The surface that the binder covers on its target, a PASTA domain-containing protein from Amycolatopsis mediterranei, is part strand and part loop. The strands offer a nonpolar patch of valine, alanine and phenylalanine, and beside it runs a loop rich in proline and glycine. The binder is a nanobody of 122 residues.

Target sequence: MTTVIVTAFAIGIFSRNLPPIGEQILRPMPNVVSRDAADAISELNRLGFTVSQLKQVPGPGKPGSVAVEDPSAGTMAVVGQPVTLSVFK

Starting binder: QVQLQESGGGLVQAGGSLRLSCAASGNIPSINVMGWYRQAPGKEREFVASIYSNGNTDYADSVKGRFTISRDNAKNTVYLQMNSLKPEDTAVYYCAVYQVRPGGRPVPSPYWGQGTQVTVSS

The predicted pose of the binder on its target:
């Protein structure tokens, strides 16, 4: 008997950014509101978060400063989950 | 719709002081950031100072140490204390606010108030 179901036995390769279920790391979101966006992104990356979306918004803040972070500061978030920053333009 | 009313401008000699106020009224869900921009004749608007609801502040380098921003959250009012004024500070000063709905989503808000003239004579 010859089985040609090679794709059915393809290894379940976990993404580098997504640990296996039961190994997820939770961290409180750091508060990066008011910080320079480049510094905020660096801090988030250092803690294992990825800024997946960077929005530019009008407003009274210093251009380049973070207006809003999502998830909000202090929220317990899975390390590696996407983060959105809104930045004053 | 939010309405912004600036006040406190005027004519002052160099070295003098003025205090600007900006009161926000109308449909005001949540004001995250309040701040001031200014525009001198023939120049683009420039950032002056901002204050966040968490108390954090930012200043333009040209005003650090001379200007102090503060807010009264109960009155939805922002203040700009301007000390050691220079002729270069002459401009129309505009108030602006940034609002966030519950759940963190931004709400469109008026970008500028009507402006108040500050004139610093030498």
């Amino acid at each position: 008997m010859t089985t040609v179901i090679v794709t059915a036995f393809a290894i379940g390769i976990f993404s580098r950014n997504l640990p296996p279920i039961g190994e997820q790391i939770l961290r409180p979101m750091p508060n990066v509101v008011s910080r320079d966006a480049a510094d905020a992104i660096s801090e988030l990356n250092r803690l294992g978060f990825t800024v997946s979306q960077l929005k530019q918004v009008p407003g009274p803040g210093k251009p380049g400063s973070v207006a809003v972070e999502d998830p909000s500061a202090g929220t317990m978030a899975v390390v590696g989950q996407p983060v959105t920053l809104s930045v004053f333009k | 719709q939010v309405q912004l009313q600036e006040s406190g401008g005027g004519l002052v000699q160099a070295g003098g002081s003025l205090r600007l106020s900006c009161a926000a009224s109308g449909n005001i869900p949540s004001i995250n950031v309040m701040g001031w921009y200014r525009q001198a004749p023939g120049k683009e608007r420039e950032f002056v100072a901002s204050i966040y609801s968490n108390g954090n502040t930012d200043y333009a380098d040209s005003v650090k140490g001379r200007f102090t921003i503060s807010r009264d959250n109960a009155k939805n009012t922002v203040y700009l204390q301007m000390n050691s004024l220079k002729p270069e500070d002459t401009a129309v000063y505009y108030c602006a606010v940034y609002q966030v709905r519950p759940g963190g989503r931004p709400v469109p808000s008026p970008y500028w108030g009507q402006g108040t003239q500050v004139t610093v004579s030498s």

Every structure and every change in binding described here is computed, not measured. Residues are numbered sequentially along each chain rather than by an antibody scheme, and belong to the binder unless assigned to the target.

At the start, Val33, Tyr37, Ala96 and Tyr98 gather around target Pro60, while Phe47 lies along target Gly61, Lys62 and Pro63. Tyr52 and Asn56, in the second binding loop (CDR2), meet another target loop at Ser34. Each trial makes one or more replacements in the template, the best design so far.

Trial 1 combines Ser50Gly, Asn54Ser and Ala96Val, which together are predicted to disfavor binding strongly. In the template, Ala96 rests against target Pro60, while Ser50 and Asn54 only graze the target's loops. Valine may crowd the proline, but the variant cannot be placed reliably on the target, and the cause remains open.

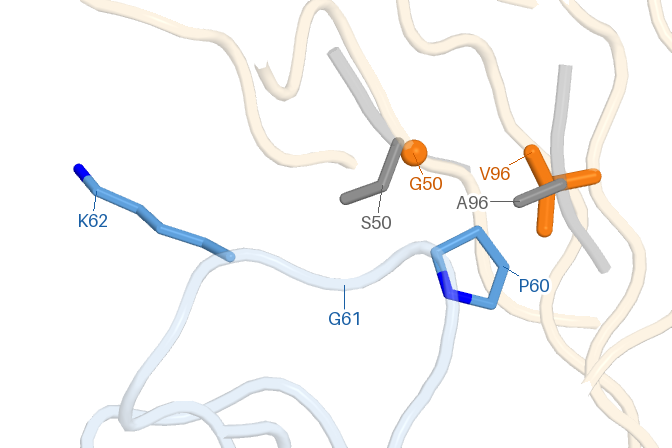
Ala96Val and Ser50Gly are shown near target Pro60, Gly61 and Lys62, with old side chains gray, new ones orange and target residues blue. Dashes in these pictures mark polar contacts in a single prediction; the text follows the consensus of the predictions, so the two can differ.

In trial 2, Pro110Asp gives a variant predicted to be about as effective a binder as the template. Neither side chain holds a lasting contact from this CDR3 position. Elsewhere, Tyr37 gains a hydrogen bond to the backbone of target Gly59 and Val100 meets target Val68, without evident benefit. The template is kept.

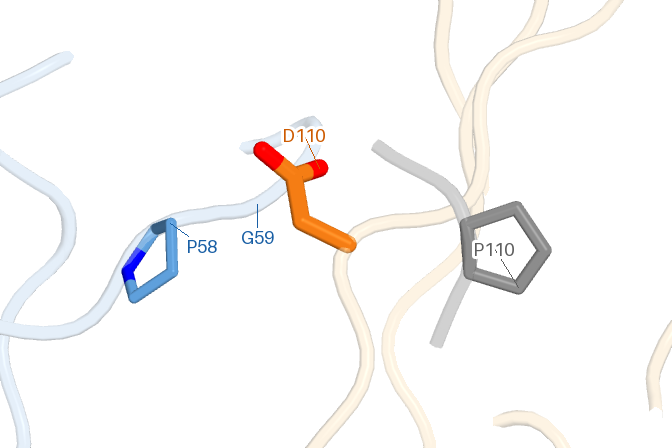
Pro110Asp is shown with target Pro58 and Gly59.

With Gly35Val, Ser50Arg and Asp58Asn, in trial 3, the binder is expected to bind far less tightly. Gly35 and Ser50 originally sit at the edge of contact with target Pro60, and Asp58 lies against target Lys62. No dependable complex emerges, but valine and arginine plausibly take up room that the target loop needs.

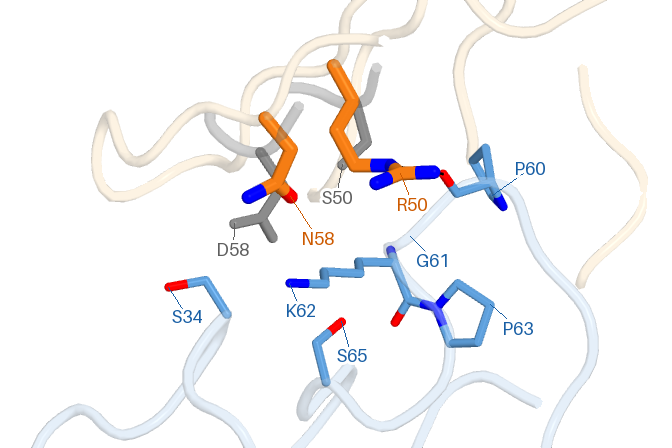
Ser50Arg and Asp58Asn are shown with target Ser34, Ser65 and the loop from Pro60 to Pro63.

Trial 4 sets the Asp58Tyr, Tyr98Met and Tyr111Ser variant against the template, and its computed binding is inferior. The replacements remove an acid beside target Lys62, a ring spanning target Val57, Pro60, Ala67, Val68 and Phe88, and a second ring with no regular partner. The new arrangement is too uncertain to show which loss matters.

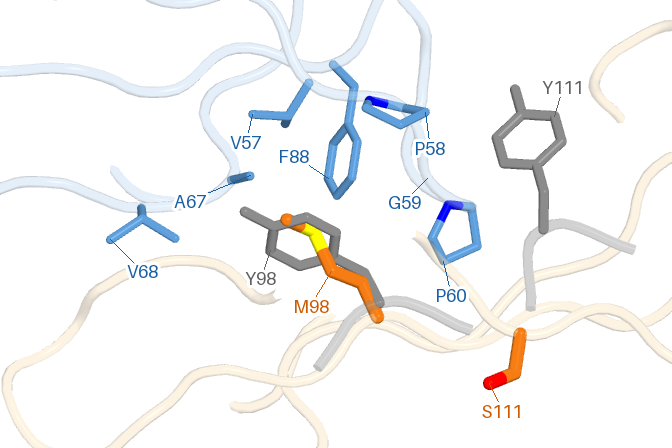
Tyr98Met and Tyr111Ser are shown with target residues including Val57, Pro60 and Phe88.

Trial 5 introduces Asp58Asn, Ala96Gly and Tyr98Asn; relative to the template, predicted binding improves. Asn58 stays against target Lys62 and adds a hydrogen bond to the backbone of target Ser34, perhaps because an amide can donate as well as accept. Gly96 eases away from target Pro60, and Asn98 exchanges broad packing for a hydrogen bond to the backbone of target Pro58. Other contacts shift too, with Tyr52 now bonding to the backbone of target Val66. No single replacement can be credited, and all three enter the template.

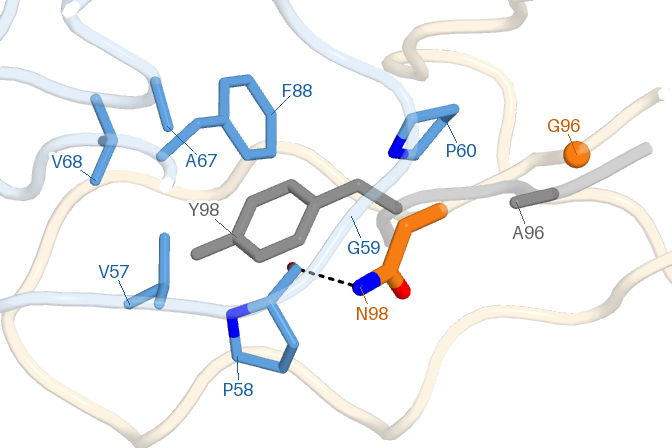
Tyr98Asn and Ala96Gly are shown with target residues including Pro58, Pro60 and Phe88.

Taken together, Tyr52Arg and Val97Tyr in trial 6 are predicted to disfavor binding greatly. Tyr52 had covered target Val33 and Ser34 besides making its backbone bond, whereas Val97 had only brushed target Pro60. A flexible, charged arginine may be a poor substitute for the ring, although without a credible complex the added bulk at 97 is equally suspect.

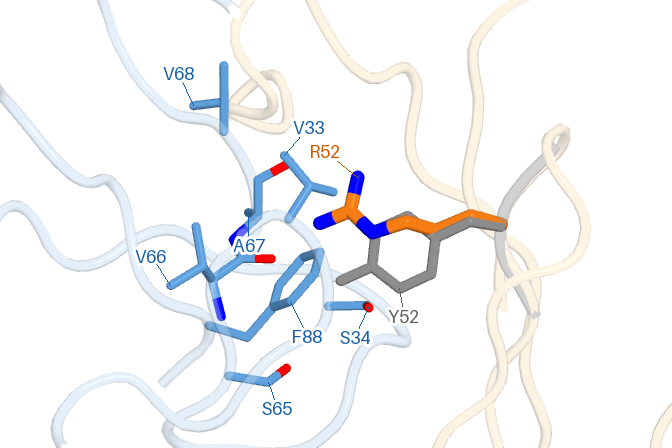
Tyr52Arg is shown near target Val33, Ser34 and Val66, with the variant laid onto the earlier design's pose.

In trial 7, the Asn58Thr variant is modelled as a weaker binder than the template. Threonine touches target Ser34 and Lys62 but lacks the hydrogen bond to the serine's backbone, and Pro102 loses contact with target Ser72. The shorter, branched side chain probably cannot put its polar group where the amide does, so Asn58 stays.

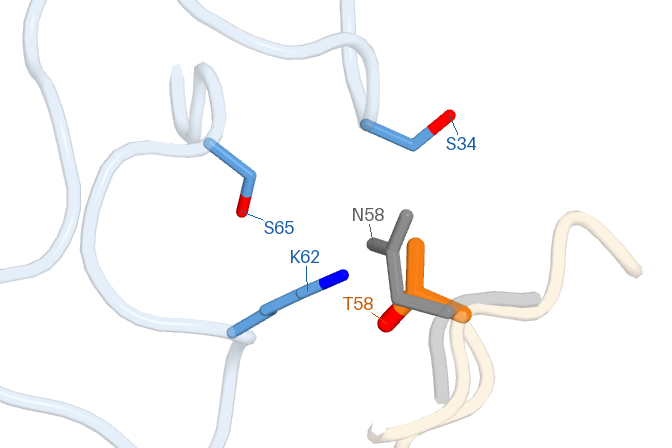
Asn58Thr is shown with target Ser34, Lys62 and Ser65.

With Asn98Tyr, in trial 8, the binder is predicted to bind more tightly. The bond to target Pro58 gives way to packing across target Val57, Pro60, Ala67, Val68 and Phe88, a nonpolar surface well suited to an aromatic ring. Some outlying contacts go, but Asn32 regains a hydrogen bond to the backbone of target Ala67, and Tyr52 gains one to target Ser65. Tyr98 returns to the template. This reversal suggests that the gain in trial 5 came from Asn58, Gly96 or both.

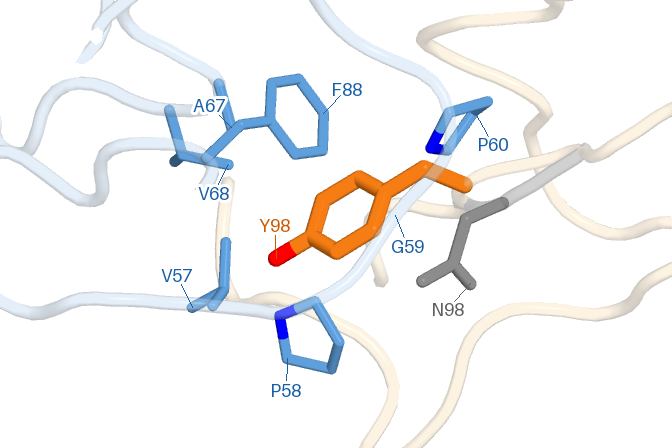
Asn98Tyr is shown with target residues including Val57, Pro60, Ala67, Val68 and Phe88.

Trial 9 compares the Tyr52Gln variant with the template and finds its predicted binding inferior. Tyrosine lies against target Val33, Ser34 and Phe88 and hydrogen-bonds to target Ser65 and Val66; glutamine keeps only the contact with target Val33. A polar tip alone apparently cannot replace a ring that bridges loop and strands.

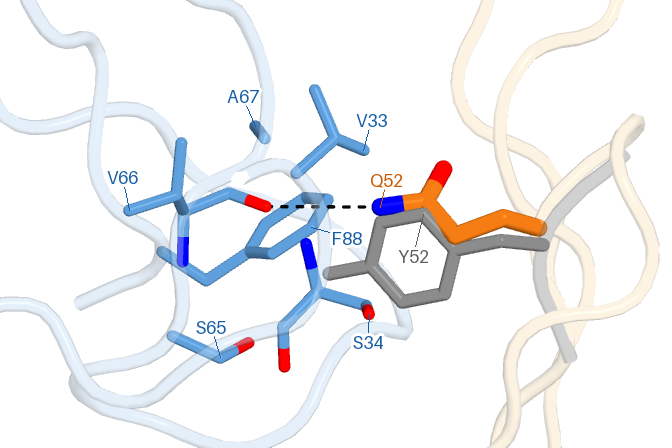
Tyr52Gln is shown with target residues including Val33, Ser65 and Phe88.

Trial 10 makes Gly35Asp and Asn56Asp; computed binding deteriorates sharply. In the template, Gly35 borders target Pro60 and Asn56 hydrogen-bonds to target Ser34. The variant finds no convincing position on the target. Burying a charge beside the proline would be costly, though losing the amide at 56 may also contribute.

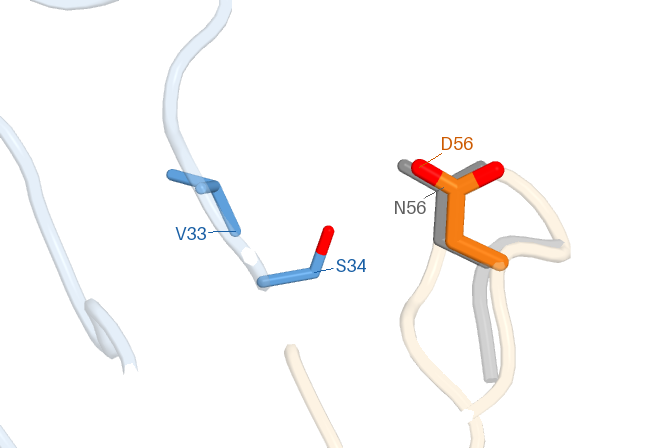
Asn56Asp is shown near target Val33 and Ser34, with the variant laid onto the earlier design's pose.

As a pair, Pro29Phe and Tyr59Phe in trial 11 are predicted to favor binding. Position 29 has no persistent target contact before or after, and either ring at 59 only skims target Lys62. The contacts do not explain the gain, but both phenylalanines are carried forward.

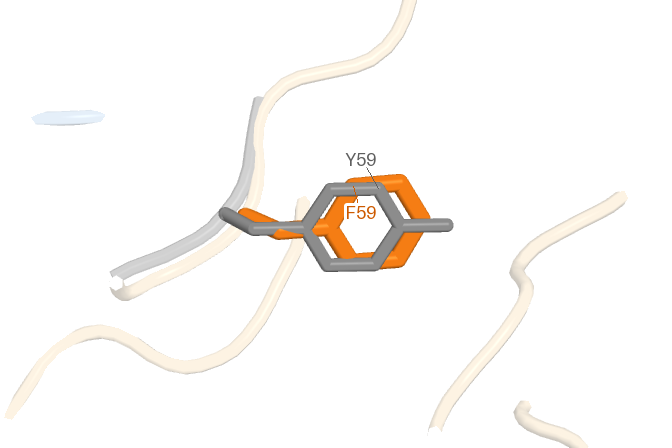
Tyr59Phe is shown with no target residue close enough to be drawn.

In trial 12, the variant bearing Gly96Leu and Tyr98Phe is a weaker binder by prediction. Leucine presses on target Gly59 and Pro60, where glycine made little contact, and phenylalanine preserves the ring's packing. However, Asn32 and Asn58 lose their hydrogen bonds to the target backbone, and Pro110 leaves target Pro58. Bulk at 96 may displace the target slightly, although the missing hydroxyl at 98 could matter too.

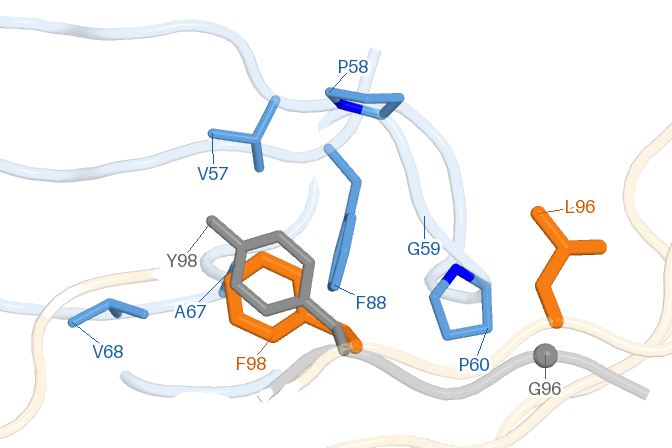
Tyr98Phe and Gly96Leu are shown with target residues including Gly59, Pro60 and Phe88.

With Gly35Leu and Val100Ala, in trial 13, the binder is expected to hold the target much less tightly. The original residues make only glancing contacts, with target Pro60 and Val68 respectively, and the variant has no trustworthy bound structure. As in trials 3 and 10, a side chain at 35 accompanies a large loss, suggesting that glycine is valuable for the space it leaves.

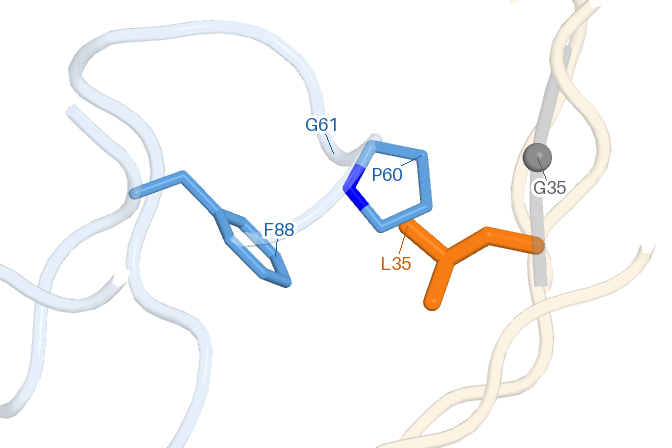
Gly35Leu is shown with target Pro60, Gly61 and Phe88.

Trial 14 sets the Pro106Ala, Val107Ile and Pro110Leu variant against the template, and their computed binding is nearly indistinguishable. Positions 106 and 107 have no stable partners in either design, and leucine takes over the contacts of Pro110 with target Pro58 and Gly59. Asn32 loses its bond to target Ala67 at little apparent cost. The template is unchanged.

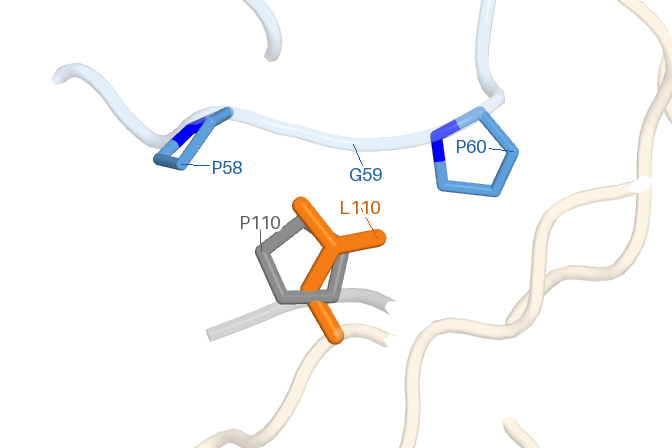
Pro110Leu is shown with target Pro58, Gly59 and Pro60.

Trial 15 brings in Tyr52Phe and Tyr98Ser; predicted binding persists almost unchanged. Phe52 covers target Val33, Ser34 and Phe88 without tyrosine's hydrogen bonds, which suggests that the ring matters more than the hydroxyl. Ser98 touches only target Pro60, while Pro106 gains contact with target Val68. That gain may compensate in part, but the contacts do not fully explain why so much lost packing is tolerated. Both tyrosines remain in the template.

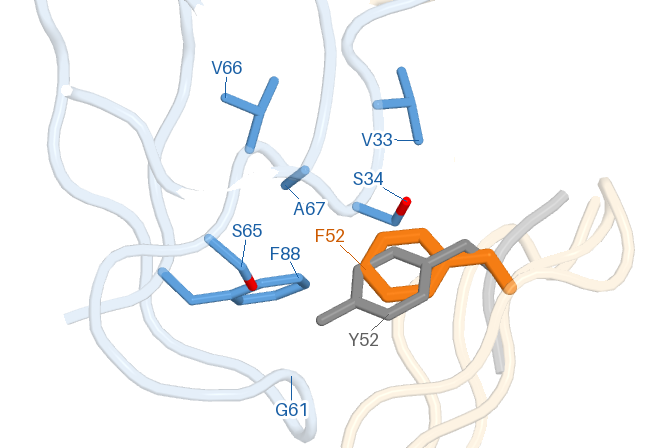
Tyr52Phe is shown with target residues including Val33, Ser34, Ser65 and Phe88.

In combination, Gly35Asp and Asn58Arg in trial 16 are predicted to disfavor binding severely. The binder adopts a different pose: Asp35 forms a salt bridge with target Arg27, and Arg58 meets target Arg46 instead of target Ser34 and Lys62. The move probably reflects a poor fit at the original site, for which a salt bridge elsewhere does not compensate.

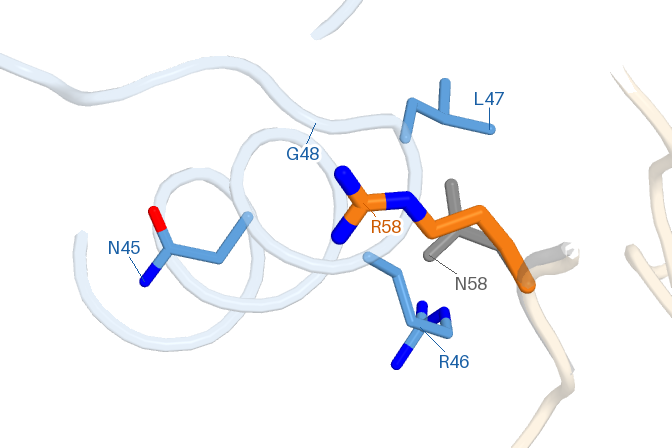
Asn58Arg is shown near target Asn45 to Gly48, with the old binder laid onto the new pose.

In trial 17, Gly104Ala and Pro110Asp yield a variant predicted to be a stronger binder than the template. Ala104 gives up a faint contact with target Val68, Asp110 lies against target Pro58 and Gly59 as proline did, and Asn32 loses its bond to target Ala67. These contacts offer no clear reason for the gain. Pro110Asp was neutral in trial 2, but on a different template, so Ala104 cannot take sole credit. Both replacements are kept.

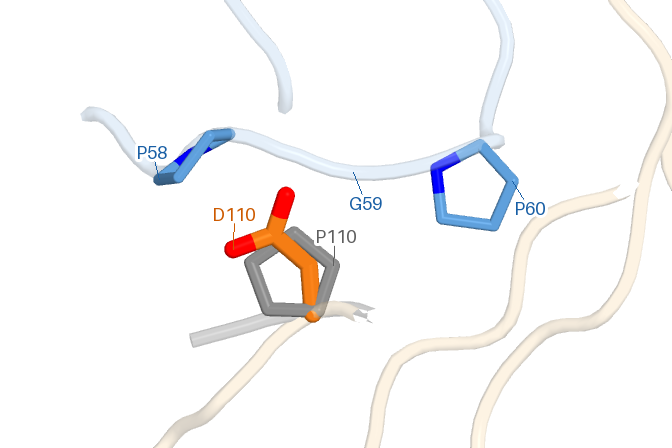
Pro110Asp is shown with target Pro58, Gly59 and Pro60.

This variant is the best design overall. It differs from the start by Pro29Phe, Asp58Asn, Tyr59Phe, Ala96Gly, Gly104Ala and Pro110Asp. Its predicted binding is far better, and its interface is modelled with confidence.

Final binder: QVQLQESGGGLVQAGGSLRLSCAASGNIFSINVMGWYRQAPGKEREFVASIYSNGNTNFADSVKGRFTISRDNAKNTVYLQMNSLKPEDTAVYYCGVYQVRPGARPVPSDYWGQGTQVTVSS

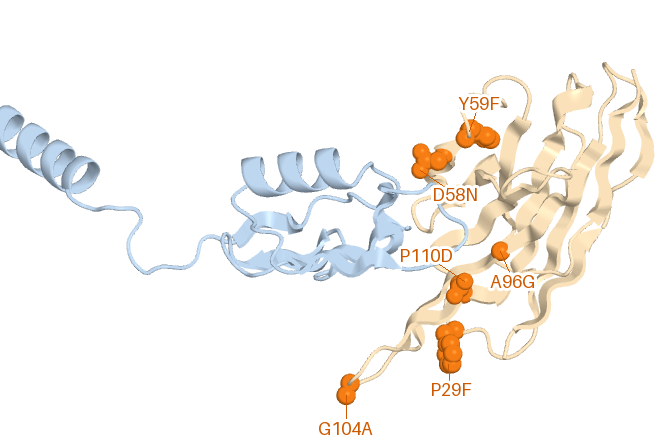
The whole final complex is shown with the target pale blue, the binder pale orange and the side chains that differ from the start as orange spheres.

The predictions favor a binder that surrounds the target's Pro60 loop with nonpolar and aromatic side chains while leaving it room. Val33, Tyr37, Phe47 and Trp112 supply much of this lining, although none is varied here. Glycine is favored at 35 and a small residue at 96: every enlargement of the starting residues there accompanies a loss, though always alongside other replacements. At 98, tyrosine covers the target's nonpolar patch and outperforms asparagine, yet serine is tolerated together with Phe52.

In CDR2, the predictions favor an aromatic ring at 52 and an asparagine at 58 that reaches the backbone of target Ser34, with Asn54 and Asn56 adding hydrogen bonds to the same target loop. Position 110 accepts quite different side chains, and the bond from Asn32 appears dispensable. The replacements to avoid are those that put bulk or charge close to target Pro60, remove the ring at 52, or give up the backbone hydrogen bond at 58.